Biochemist: The target is bacterial ferrous iron transport protein A.

Target sequence: MKSLKESKCGETVTVQKLLGEGALKRRIMDMGITKGTSVYIRKVAPLGDPVEITVRGYELSIRKGDAENILVG

Starting nanobody, numbered sequentially along the chain: EVQLVESGGGLVQPGGSLRLSCAASGGTGSITMWGWFRQAPGKEREFVAAILLRYGYTAYADSVKGRFTISADNSKNTAYLQMNSLKPEDTAVYYCAKRSRNGNDDWGQGTLVTVSS

Structure prediction before any mutation:
Amino acid sequence: MKSLKESKCGETVTVQKLLGEGALKRRIMDMGITKGTSVYIRKVAPLGDPVEITVRGYELSIRKGDAENILVG
Amino acid sequence: EVQLVESGGGLVQPGGSLRLSCAASGGTGSITMWGWFRQAPGKEREFVAAILLRYGYTAYADSVKGRFTISADNSKNTAYLQMNSLKPEDTAVYYCAKRSRNGNDDWGQGTLVTVSS
Repeated sequence: MKSLKESKCGETVTVQKLLGEGALKRRIMDMGITKGTSVYIRKVAPLGDPVEITVRGYELSIRKGDAENILVG
Repeated sequence: EVQLVESGGGLVQPGGSLRLSCAASGGTGSITMWGWFRQAPGKEREFVAAILLRYGYTAYADSVKGRFTISADNSKNTAYLQMNSLKPEDTAVYYCAKRSRNGNDDWGQGTLVTVSS
């Protein structure tokens, strides 16, 4: 199981688990990134930071620190 | 029932500015994120901007970066879109959306922005 950080441009992945606790996990969930959500990888910057995604129509930029806490399948 | 009402649309010359507002009413619950989208005739609706309320996070489509600014006033359950340096390509119906804590999205009815000389 990989994280969103290791996902490749053009993939659609499904959120399997959110790691971490407190504010970090809450922020990810507030973006609408929760278990079962489909995420499309639009672009990945060098070194995997940031990852540009589309989730339920929103085009969001996810920093490496958040992306590595989002496990996907 | 949640209702979102957009306002501020209209006709403006290229290079001009407009400020859109989106007010939420009804069972608004805890709002976590606001979004602005737009749809030009004959095209699919596209993302414009988002703001995540508790974290200072904003995101913008590449086509509007540096020209548009999203903001929100939590005390009024209102989001705004400041649109500067408008171009004919920005002509569209603009929709606001909000995401509540429970993950539900709600959408407004849209406000027309026309950029033409």

Structural biologist: The structures and binding effects we discuss are all inferred by computation, not measured.

Biochemist: Ala59Ser with Asn104Lys in the binder: good idea or bad idea for binding?

Structural biologist: Good idea; predicted affinity rises sharply. In CDR2, Ala59 rests against target Leu60, whereas serine hydrogen-bonds to the backbone of target Glu59. Position 104 in CDR3 has no steady contact before or after, and binder Arg54 now lies near the like-charged target Arg26. The new hydrogen bond is a plausible cause, but neither substitution is tested alone. Both enter the parent sequence, the best design so far.

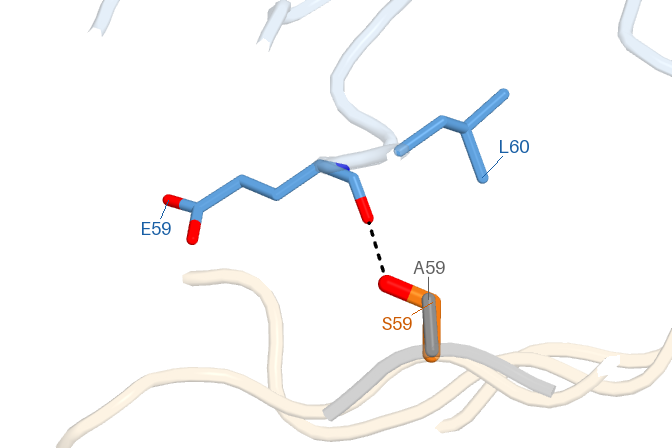
Ala59Ser, with the old side chain in gray, the new one in orange, and target Glu59 and Leu60 in blue. Only one of the repeated predictions is pictured each time, with dashes for its possible hydrogen bonds; the description keeps to bonds found in a majority of the models.

Biochemist: Would dropping Ala50Thr from the panel mean missing a better binder?

Structural biologist: No, drop it; computed binding declines steeply. Either residue at this CDR2 position sits against target Tyr58, but with threonine, binder Arg99 loses its packing against target Arg56. There may be too little room for a branched side chain.

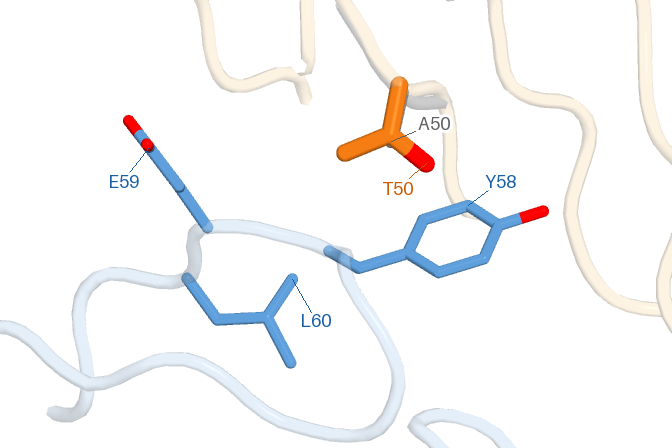
Ala50Thr beside target Tyr58, Glu59 and Leu60.

Biochemist: Does Gly103Gln make the binder stick better to the target?

Structural biologist: Yes, it improves predicted binding. Glycine in CDR3 offers only a backbone hydrogen bond to target Arg56. Glutamine keeps that, adds side-chain hydrogen bonds to target Arg56 and the backbone of target Met29, and leans on target Thr34. Its long, polar side chain seems suited to linking these neighbors. It joins the parent sequence.

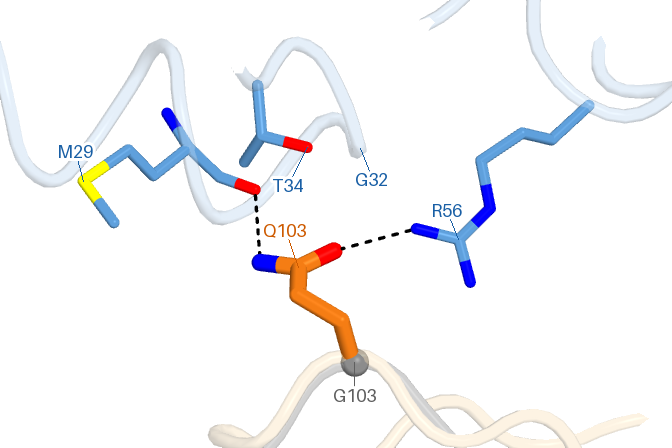
Gly103Gln with target Met29, Gly32, Thr34 and Arg56.

Biochemist: Does the Gly35Tyr variant retain less affinity than the parent sequence?

Structural biologist: Yes, it is predicted to retain far less. Gly35 in CDR1 only grazes target Tyr58, and the variant has no reliable bound arrangement from which to read new contacts. An aromatic ring probably cannot fit where the parent has no side chain.

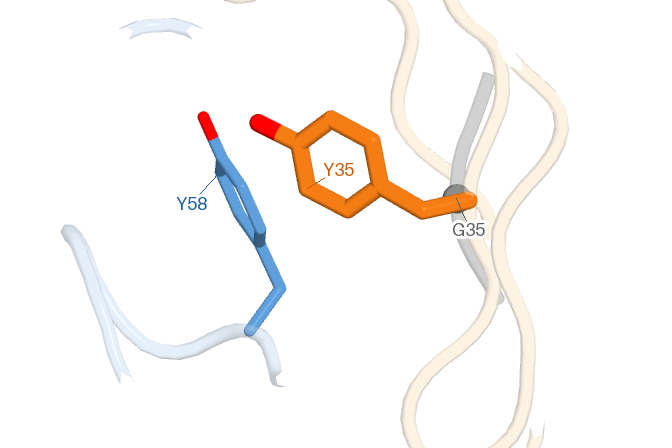
Gly35Tyr near target Tyr58.

Biochemist: Is Tyr55Asp a good or a bad idea for binding?

Structural biologist: A good one; modelled affinity rises. The CDR2 tyrosine lies against Arg27 and Asp30 on a target helix and hydrogen-bonds to the latter. Aspartate instead forms a salt bridge with target Arg27. Next door, binder Arg54 gains packing against target Arg26 and Arg27, plus a salt bridge to target Asp30. Two complementary charge pairs apparently outweigh the lost ring, and Asp55 is carried forward.

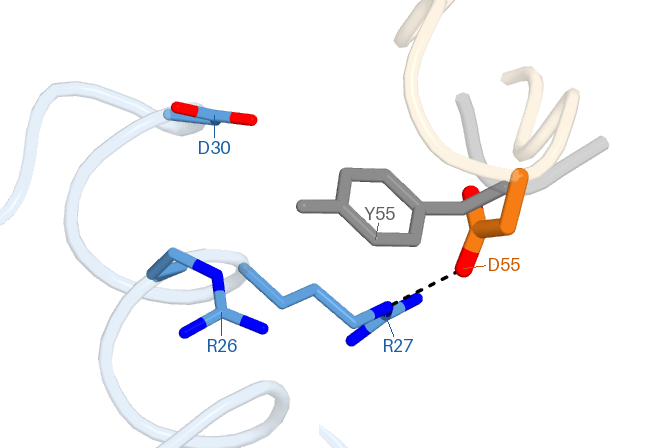
Tyr55Asp facing target Arg26, Arg27 and Asp30.

Biochemist: If I leave out Asp55Gln, do I miss a better binder?

Structural biologist: No, leave it out; binding is expected to decline. Glutamine touches target Arg27 and hydrogen-bonds to target Asp30, much as tyrosine does, but cannot form the salt bridge. Binder Arg54 also loses its bridge to target Asp30 and its packing against target Arg27. That supports the value of the paired charges.

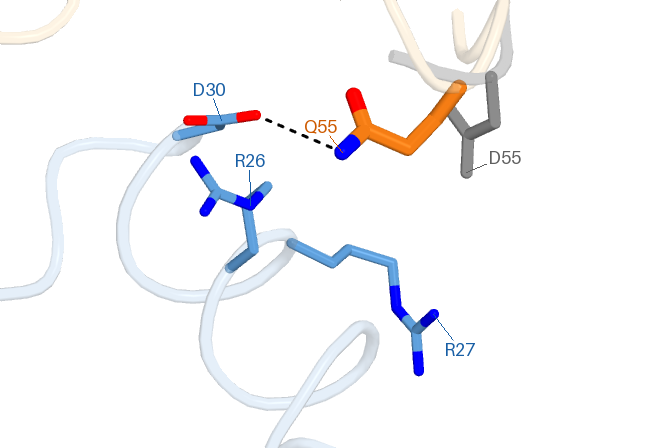
Asp55Gln with target Arg26, Arg27 and Asp30.

Biochemist: In your view, does Arg99Lys make the binder hold on better?

Structural biologist: No, it makes predicted binding worse. Arg99 in CDR3 hydrogen-bonds to the backbone of target Met31 and fits against target Gly32, Arg56 and Tyr58. Lysine keeps only the Tyr58 packing while still sitting near the positive charge of Arg56. Binder Thr32 gains a hydrogen bond to the target Asp30 backbone, but binder Gln103 loses touch with target Thr34. Arginine's flat guanidinium group likely supplies something that charge alone cannot.

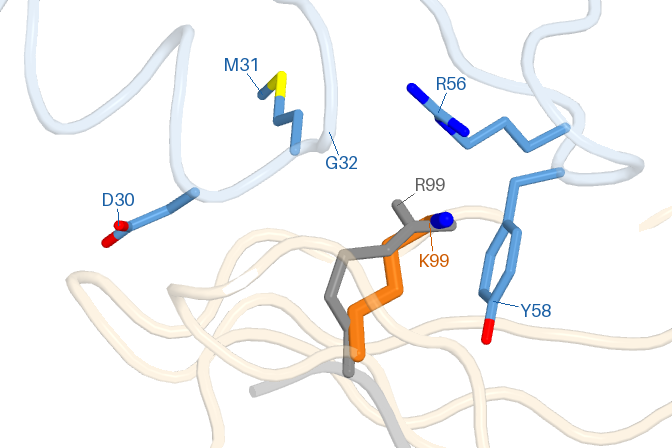
Arg99Lys among target Asp30, Met31, Gly32, Arg56 and Tyr58.

Biochemist: Does the variant with Thr32Lys and Leu52Met keep less affinity than the parent sequence?

Structural biologist: Yes, its computed affinity is lower. Position 32 in CDR1 still meets target Asp30, and position 52 in CDR2 still meets target Arg27, Asp30 and Met31. The lysine gains no salt bridge. These unchanged contacts do not explain the decline, and neither substitution can be singled out.

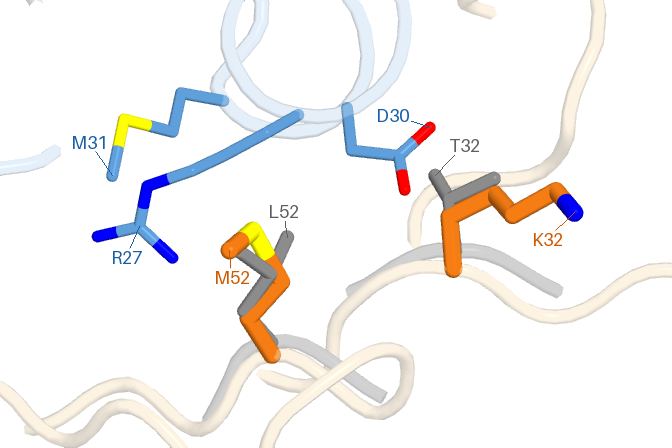
Leu52Met and Thr32Lys beside target Arg27, Asp30 and Met31.

Biochemist: What about Met33Trp: good or bad for binding?

Structural biologist: Bad; predicted binding drops a long way. Met33 in CDR1 nestles against target Met31 and Tyr58, while the tryptophan variant cannot be placed with confidence. Both side chains are hydrophobic, so the likely problem is shape: a rigid double ring replaces a slim, flexible chain.

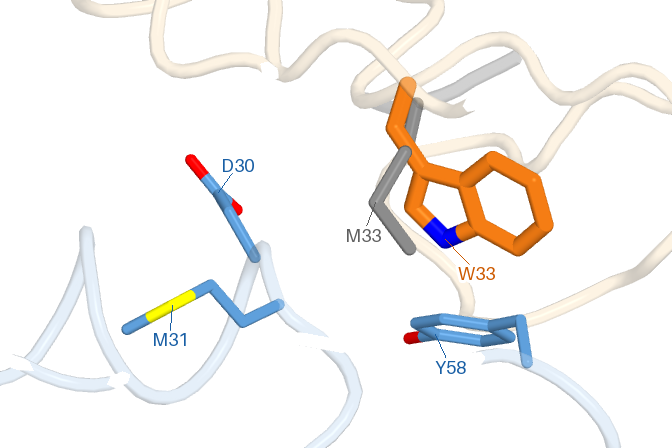
Met33Trp with target Asp30, Met31 and Tyr58.

Biochemist: Would I overlook a better binder by dropping Asp55Glu with Gln103Met?

Structural biologist: No, modelled binding falls markedly. Glu55 preserves the salt bridge with target Arg27 and also packs against it. Met103 touches target Gly32 and Arg56 but makes none of glutamine's hydrogen bonds. Binder Arg54 and Arg99 lose packing against target Arg27 and Gly32, respectively. I suspect the missing amide at 103, although the longer acid at 55 may contribute.

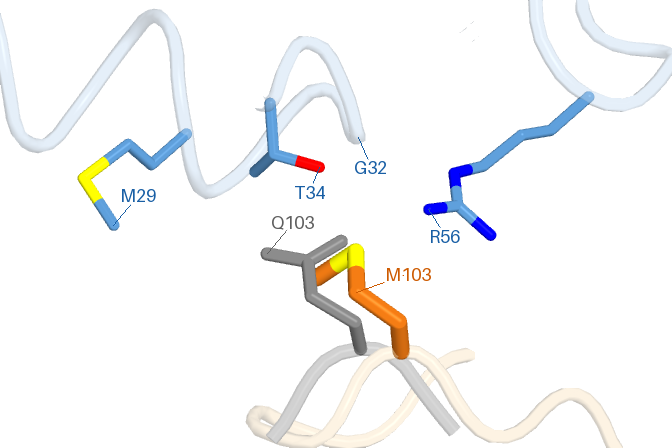
Gln103Met with target Met29, Gly32, Thr34 and Arg56.

Biochemist: Do Ala50Val and Ser59Thr together make the binder stick better?

Structural biologist: No, they are predicted to weaken binding. Val50 still contacts target Tyr58, and Thr59 keeps the hydrogen bond to the target Glu59 backbone while adding contact with target Leu60. However, binder Met33 parts from target Met31, and binder Arg99 from target Gly32. Extra bulk against this target strand may shift how the binder sits, though either substitution could be responsible.

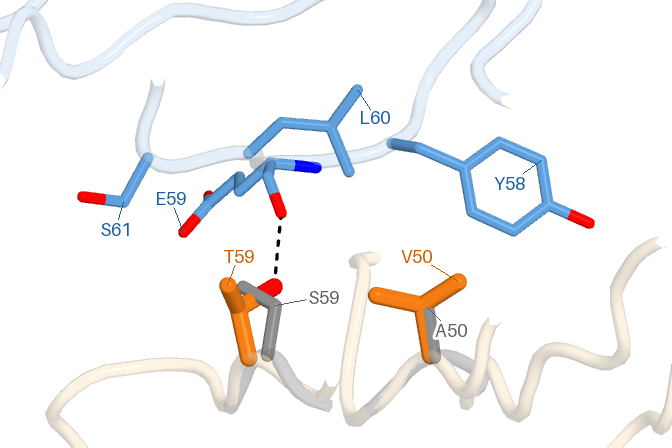
Ser59Thr and Ala50Val along target Tyr58, Glu59, Leu60 and Ser61.

Biochemist: Is Ala97Met left with less affinity than the parent sequence?

Structural biologist: Yes, less in the prediction. Ala97, at the base of CDR3, hardly reaches target Tyr58. Methionine packs against that ring, but binder Tyr57 loses its contact with target Met31. The local gain may come at the expense of fit elsewhere.

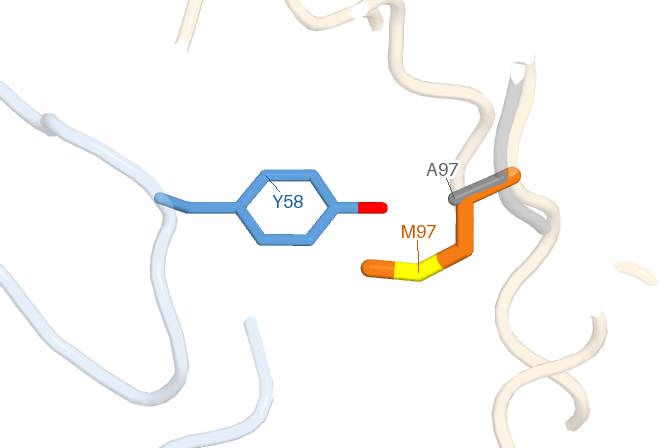
Ala97Met next to target Tyr58.

Biochemist: Arg54Lys plus Lys104Tyr: good idea or bad idea?

Structural biologist: Bad idea; computed binding drops sharply. In the parent sequence, Arg54 in CDR2 lies along target Arg26 and Arg27 and pairs with target Asp30, while Lys104 has no lasting target contact. The variant yields no dependable complex. Lysine may fail to reproduce arginine's contacts, or tyrosine may disturb CDR3; the pair cannot tell us which.

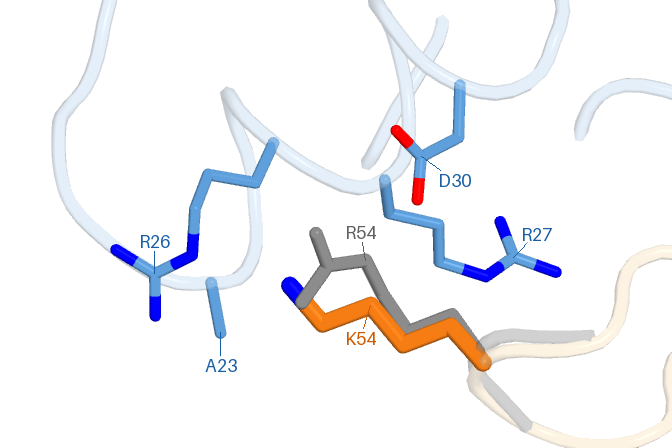
Arg54Lys, with the variant overlaid on the parent's pose, near target Ala23, Arg26, Arg27 and Asp30.

Biochemist: Suppose Ser59Glu with Arg99Ser comes off the panel. Is a better binder lost?

Structural biologist: No, its predicted binding is far weaker. The substitutions replace the side chains that hydrogen-bond to the backbones of target Glu59 and Met31, and no trustworthy binding geometry emerges. Serine is probably too short to stand in for arginine, and the new glutamate might be repelled by target Glu59, but their effects cannot be separated.

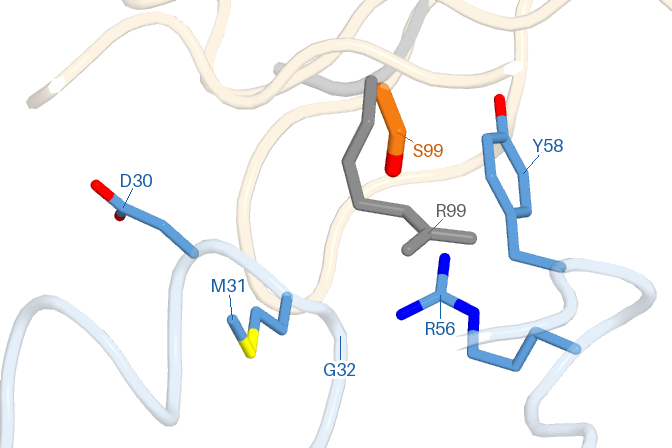
Arg99Ser, with the variant overlaid on the parent's pose, near target Asp30, Met31, Gly32, Arg56 and Tyr58.

Biochemist: Does Arg99Asn give a better grip on the target?

Structural biologist: No, modelled binding worsens. Asparagine removes the like charge beside target Arg56 and hydrogen-bonds to that residue and to the target Asp30 backbone, which binder Thr32 now bonds to as well. Yet arginine's packing and its bond to target Met31 disappear. Binder Gln103 also loses its contacts with target Met29 and Thr34 and its backbone bond to target Arg56. As with the lysine variant, this suggests that Arg99 helps position Gln103.

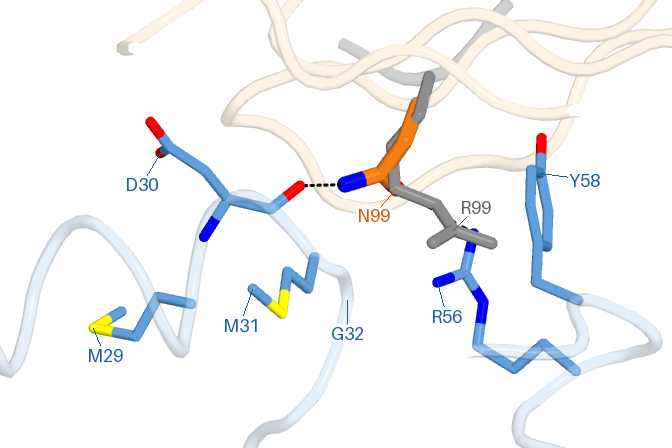
Arg99Asn among target Met29, Asp30, Met31, Gly32, Arg56 and Tyr58.

Biochemist: Does the Ala97Arg variant retain less affinity than the parent sequence?

Structural biologist: No, it is expected to retain about the same. Where alanine just brushes target Tyr58, arginine rests against it and hydrogen-bonds to the backbone of target Arg56. The cost of accommodating a long, charged side chain may cancel those gains. The parent sequence keeps alanine.

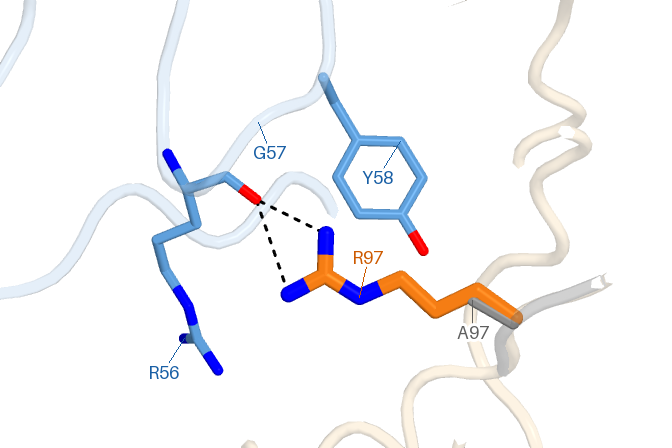
Ala97Arg with target Arg56, Gly57 and Tyr58.

Biochemist: Which design comes out best overall?

Structural biologist: The one carrying Tyr55Asp, Ala59Ser, Gly103Gln and Asn104Lys. Its interface is confidently modelled, and its predicted binding is far better than the starting nanobody's.

Final sequence: EVQLVESGGGLVQPGGSLRLSCAASGGTGSITMWGWFRQAPGKEREFVAAILLRDGYTSYADSVKGRFTISADNSKNTAYLQMNSLKPEDTAVYYCAKRSRNQKDDWGQGTLVTVSS

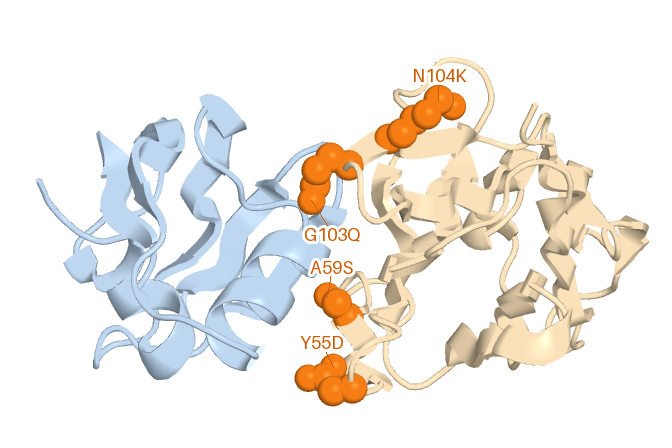
The whole final complex, with the target in pale blue, the binder in pale orange and the side chains that differ from the start as orange spheres.

Biochemist: So what does this target want from a binder?

Structural biologist: The predictions favor complementary charges at the target helix, with binder Asp55 facing target Arg27 and binder Arg54 facing target Asp30. They also favor side chains that hydrogen-bond to the target backbone: arginine at 99, glutamine at 103 and probably serine at 59, although positions 54 and 59 never change alone.

Around target Tyr58, they favor small binder residues at 35 and 50 and a flexible methionine at 33. Binder Phe37 and Phe47 also pack there, while binder Asp62 and Asp105 form salt bridges with target Lys43 and Arg56, respectively, though no variant probes those four positions.

They argue against big rings at binder positions 33 and 35, branching at 50, losing the negative charge at 55 and shortening Arg99. Longer side chains at 97 add contacts without improving predicted binding, so a new contact has to be weighed against what it may disturb.